Shaping a minibinder for ribosomal protein L17

A lysine juts from one of the target's helices, met by a glutamate and an aspartate of the starting binder. That target is 50S ribosomal protein L17 from Candidatus Sungbacteria, and the binder is a 65-residue helical miniprotein. Every structure and outcome here is a computed prediction, with no assay behind it.

Target sequence: MRHRKKGRKFGRERNIRRALMKSLAVSFFTKGRIETTEAKAKELRPFVERLISFGKNPTVAHRRIIAARVSPAITNAIIRMGEKMKSRNGGYTRVIKAGPRKSDSSQRAIIEAVE

Starting binder: MDVKEEFEKLIEYFKENPDSDDKRELGNVLKQFREAFGNASEDDKEVILEIINDLRKVIEDEEDD

Co-folded model of the target and the binder:
Amino acid sequence: MRHRKKGRKFGRERNIRRALMKSLAVSFFTKGRIETTEAKAKELRPFVERLISFGKNPTVAHRRIIAARVSPAITNAIIRMGEKMKSRNGGYTRVIKAGPRKSDSSQRAIIEAVE
Amino acid sequence: MDVKEEFEKLIEYFKENPDSDDKRELGNVLKQFREAFGNASEDDKEVILEIINDLRKVIEDEEDD
């Protein structure tokens, strides 16, 4: 079963990363901000800004993309944030360095929606 | 489902298996979800439960190895 074991390992690592990115995005859209590692905040930034852009113009196609990438459950929260950003052409988020966390020594950052 | 029990199971799993940055950060996010869950909207609760189910499936697949 060498093919299944190798494919299964890549699937698990990808699924873990996908679950993390979804979790970070959910926290961002429900609270307007989240603290995570600096690397993940920078990785998350283009992902959530793309979703905000779809929320600015919530066509049926854009709603389907949002629901598929994150969840139907928070599609309206994303659309609400898009409405807040309607006058902006990009630059919907900022990343603020928060220094190392004592518990795990990771470089921390906050990603938050701009006003 | 006992949501509190599910949070504790997943958090303990990632605490005991911190062999990647992604797993460590998932443990951190799960603690934040646990603290927020009681005051969360029904929509937010639904998506948090989706994430819990996603992680349970990933862990079950790993245990089958």

The lysine is Lys22. The binder's second and third helices lie across the target helix that carries it, with arginines lining the edges of the site. Each mutant is built on the best design so far, the current lead, and compared with it.

1. E50L changes a third-helix glutamate that forms a salt bridge with the target's Lys22 and a hydrogen bond with its Ser71. The predicted outcome is a loss of binding. Leucine only grazes the target's Ser71 and Ala73, and the missing polar bonds probably explain the drop.

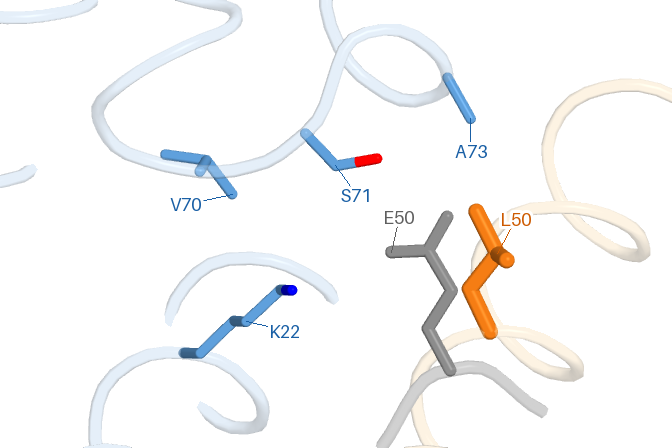
E50L beside the target's Lys22, Ser71 and Ala73, with the old side chain gray, the new one orange and target residues blue. Dashes in these pictures mark polar contacts in a single prediction; the text counts only contacts that most of the models share.

2. E50Y replaces the same glutamate, partner to the target's Lys22 and Ser71. In simulations, it is predicted to bind less favorably than the current lead. Tyrosine rests against Ser71 but keeps neither bond, suggesting that bulk cannot stand in for charge here.

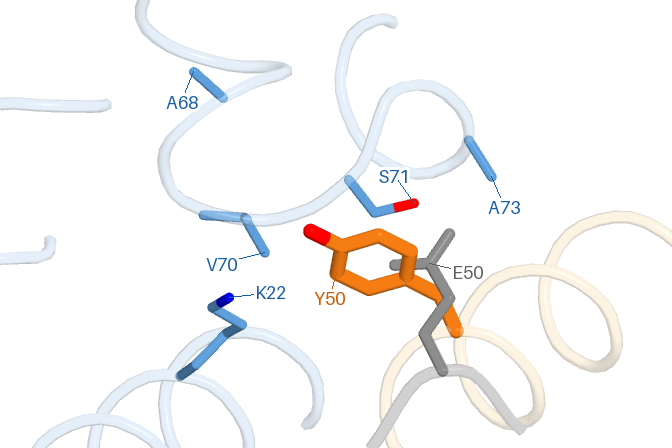
E50Y with the target's Lys22, Val70, Ser71 and Ala73.

3. E46P alters a third-helix glutamate lying against the target's Ala73. Relative to the current lead, it is expected to bind worse. Proline makes no lasting contact, and the binder shifts on the target. Lacking a backbone amide hydrogen, proline may disturb the helix.

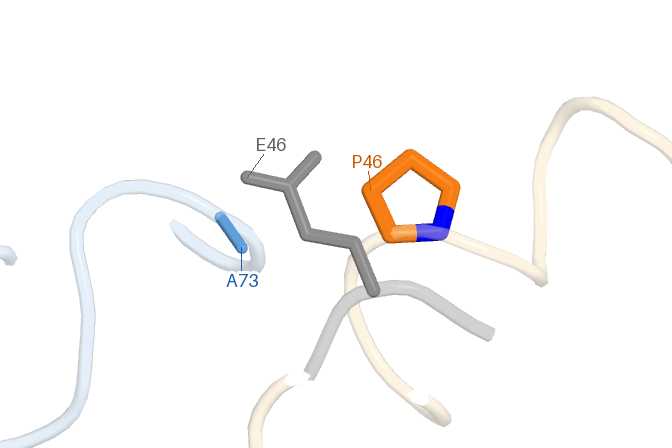
E46P near the target's Ala73.

4. N28R swaps a second-helix asparagine that just brushes the target's Arg101 and Arg108. What it does, basically, is boost predicted binding, and it becomes the current lead. The new arginine sits near those same positive charges, which should repel it, while the binder's Val58 gains contact with the target's Arg12. These contacts do not readily explain the gain.

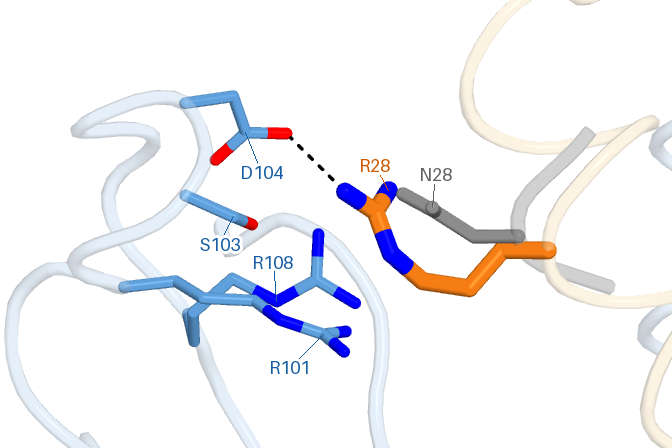
N28R among the target's Arg101, Ser103, Asp104 and Arg108.

5. I51V shortens a third-helix isoleucine nestled against the target's Lys22, Ser23 and Val26. The computed outcome is weaker binding. Valine touches only Val26, so in this setting it seems to underfill the space.

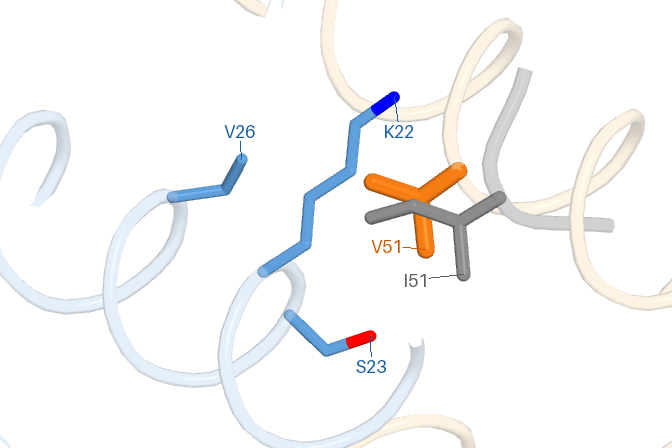
I51V facing the target's Lys22, Ser23 and Val26.

6. S20H changes a loop serine with no regular partner on the target. In simulations, its predicted binding is about as favorable as that of the current lead, which stays. Histidine merely skims the target's Glu13, probably too lightly to matter.

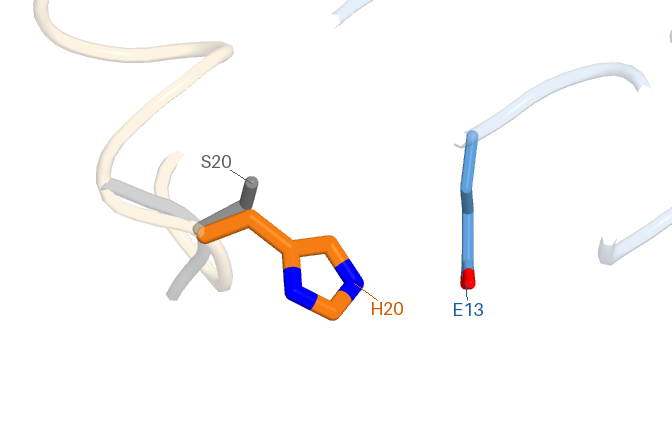
S20H near the target's Glu13.

7. D22L + D54E + D64Q replaces three binder aspartates. Asp22 lies against the target's Arg17 and Leu20 and pairs with its Lys40, Asp54 pairs with its Lys22, and Asp64 grazes its Arg8. This mutant is predicted to bind far worse. No reliable pose emerges to show new contacts. Removing negative charge near a basic surface is a plausible cause, though no swap can be singled out.

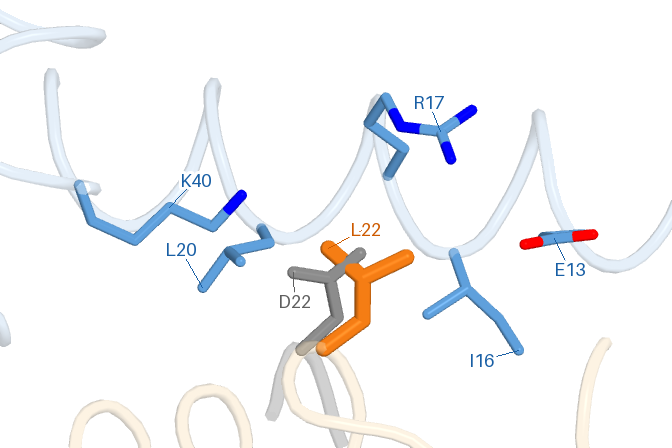
D22L with the target's Ile16, Arg17, Leu20 and Lys40.

8. F14Y + I51L + D65S changes a first-helix phenylalanine brushing the target's Ile16, the isoleucine against its Lys22, Ser23 and Val26, and the terminal aspartate paired with its Arg8 and Arg12. Together they sharply reduce predicted binding. Tyrosine still only brushes Ile16, leucine keeps just Ser23, and serine lets go of both arginines. The binder's Glu50 also loses its bridge to Lys22, so the damage may be cumulative.

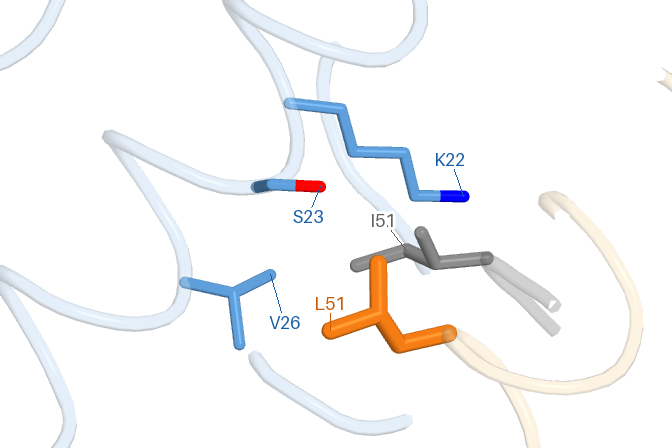
I51L facing the target's Lys22, Ser23 and Val26.

9. R24Y + E46R + E62A swaps an arginine grazing the target's Asp104 and glutamates resting on its Ala73 and Arg12, respectively. The predicted outcome is no real change, so the current lead stays. Tyrosine finds no partner, while the new arginine and alanine keep the old contacts. Neither glutamate had a salt bridge, which may be why their charges seem dispensable.

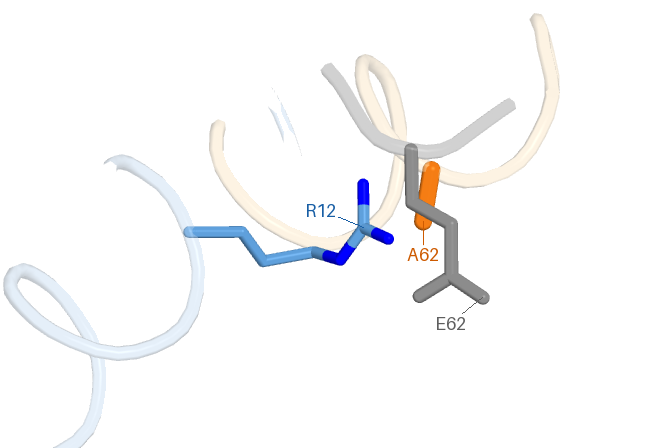
E62A beside the target's Arg12.

10. D22M + F33W + D64G alters the aspartate touching the target's Arg17, Leu20 and Lys40, a second-helix phenylalanine on its Ser23, and the aspartate skimming its Arg8. In simulations, this mutant's computed binding is much less favorable. Methionine adds contact with the target's Ile16 but cannot pair with Lys40, tryptophan adds a hydrogen bond to its Ser27, and glycine has no steady contact. The lost salt bridge is one suspect among several.

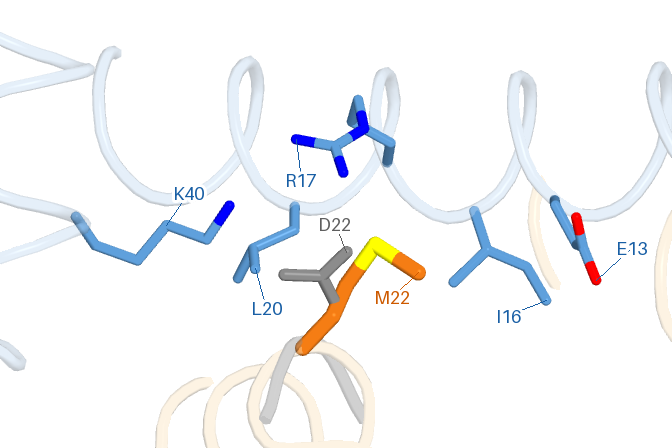
D22M with the target's Ile16, Arg17, Leu20 and Lys40.

11. A36L + D44N + V47A changes a second-helix alanine with no steady contact, plus third-helix residues against the target's Thr30 and Val26. This mutant is predicted to bind better and becomes the current lead, keeping N28R. Leucine grazes the target's Lys31, asparagine adds a hydrogen bond to Thr30, and alanine still meets Val26. The new bond may help, but the credit belongs to the set.

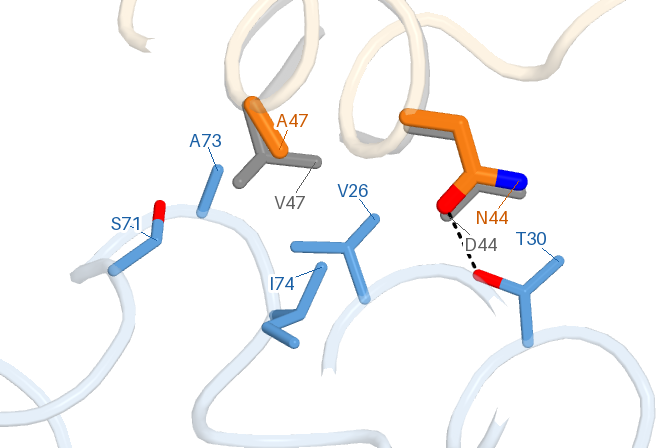
V47A and D44N with the target's Val26, Thr30, Ala73 and Ile74.

12. F33N + D43E + I51V swaps the phenylalanine on the target's Ser23, an aspartate on its Ala73, and the isoleucine now touching its Lys22 and Ser23. Basically, this leaves predicted binding as it was, and the swaps are not kept. Asparagine hydrogen-bonds to the target's Ser23 and Ser27, while glutamate bonds to its Asn76 and Arg80. Valine reaches Lys22, Ser23 and Val26 this time, so its fit seems to depend on its neighbors. The binder's Asn44 loses its hydrogen bond, perhaps offsetting the gains.

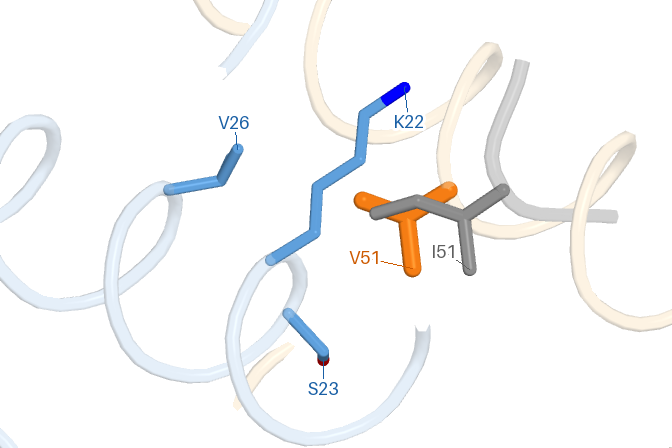
I51V with the target's Lys22, Ser23 and Val26.

13. E25A + L26H + D43N changes a second-helix glutamate bonded to the target's Thr36 and Arg108, a leucine that shares with it a contact on the target's Leu20, and the aspartate on its Ala73. The computed outcome is a large loss of binding. No dependable pose appears. Stripping polar bonds and a hydrophobic contact together may be too much.

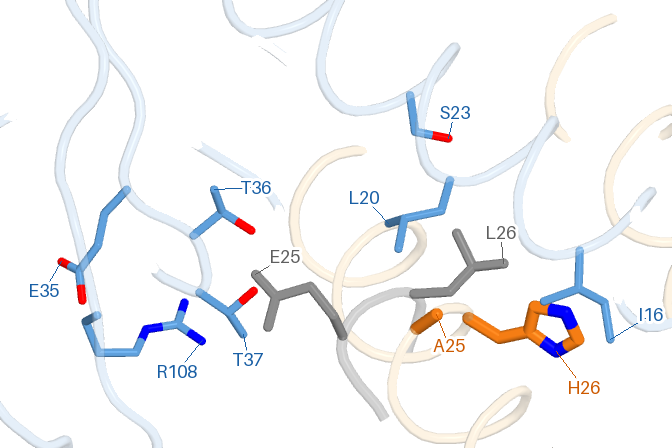
E25A and L26H, laid onto the earlier design's pose, with the target's Leu20, Thr36 and Arg108.

14. E25D + L36I + E62A alters that same glutamate on the target's Leu20, Thr36 and Arg108, the leucine grazing its Lys31, and the glutamate on its Arg12. In simulations, this mutant is predicted to bind far less favorably. Aspartate pairs with the target's Lys40 and Arg108 but loses Thr36, isoleucine loses contact, and alanine only skims Arg12. The binder's Asn44 also drops its hydrogen bond. E62A was tolerated in another combination, which hints at the other swaps, especially the shorter acid.

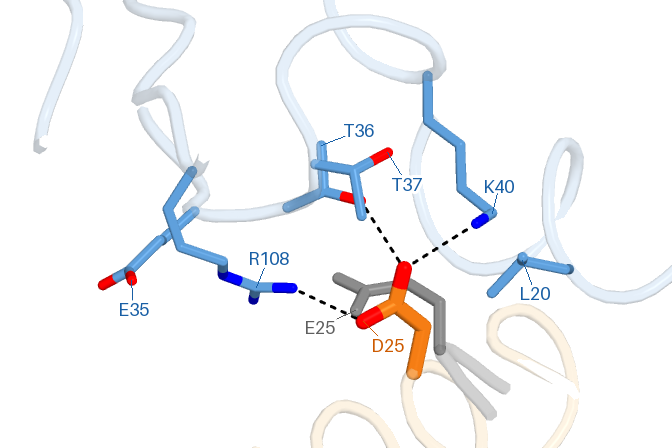
E25D with the target's Leu20, Thr36, Lys40 and Arg108.

15. D22N + L26D + E62I replaces the aspartate now paired with the target's Arg17 and Lys40, the leucine on its Leu20, and the glutamate on its Arg12. This mutant is expected to bind much worse. Asparagine holds no steady contact, the new aspartate takes over Lys40, isoleucine stays on Arg12, and the binder shifts. Moving the charge from a basic patch to a spot against Leu20 is likely a poor trade.

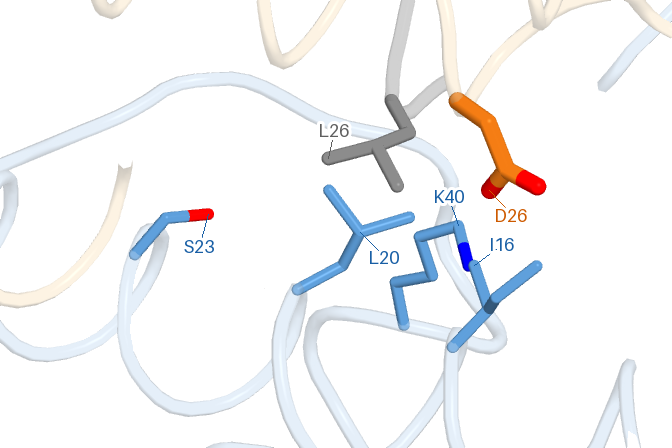
L26D with the target's Ile16, Leu20, Ser23 and Lys40.

16. K23V + L26S + R28D changes second-helix residues lying against the target's Ile16, Leu20 and Arg101, respectively. In the current lead, the binder's Arg28 also pairs with the target's Asp104. The swaps greatly reduce predicted binding. Valine and serine barely reach the hydrophobic patch, and aspartate trades Asp104 for a bridge to Arg101. Thinner packing may be responsible, and matching the nearby positive charge does not rescue it.

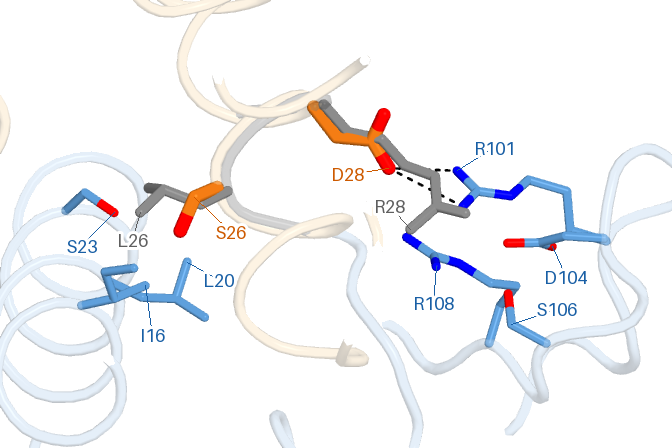
R28D and L26S with the target's Ile16, Leu20, Arg101 and Asp104.

The best design overall is mutant 11, carrying N28R + A36L + D44N + V47A. It is predicted to bind better than the start, with a confidently modelled interface.

Final binder: MDVKEEFEKLIEYFKENPDSDDKRELGRVLKQFRELFGNASEDNKEAILEIINDLRKVIEDEEDD

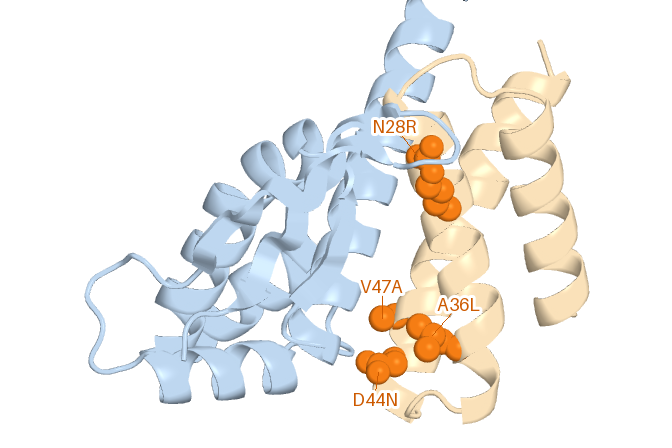
The final complex, with the target pale blue, the binder pale orange and side chains that differ from the start as orange spheres.

For this target, the predictions favor a hydrophobic middle ringed by well-placed acids. The binder's Glu50 and Asp54 flank the target's Lys22, Asp22 meets its Arg17 and Lys40, Glu25 reaches its Thr36 and Arg108, and Asp65 pairs with its Arg8 and Arg12. In the middle, the models favor the binder's Leu26 on the target's Leu20, and Ile51 beside its Ser23. They also favor arginine at binder position 28, near the target's Asp104, and the trio of Leu36, Asn44 and Ala47.

The predictions argue against leucine or tyrosine at binder position 50, proline at 46, and valine at 51 on its own. Replacing the binder's Asp22, Glu25 or Leu26 also looks risky: every such mutant is predicted to bind far worse, although each carries other swaps too.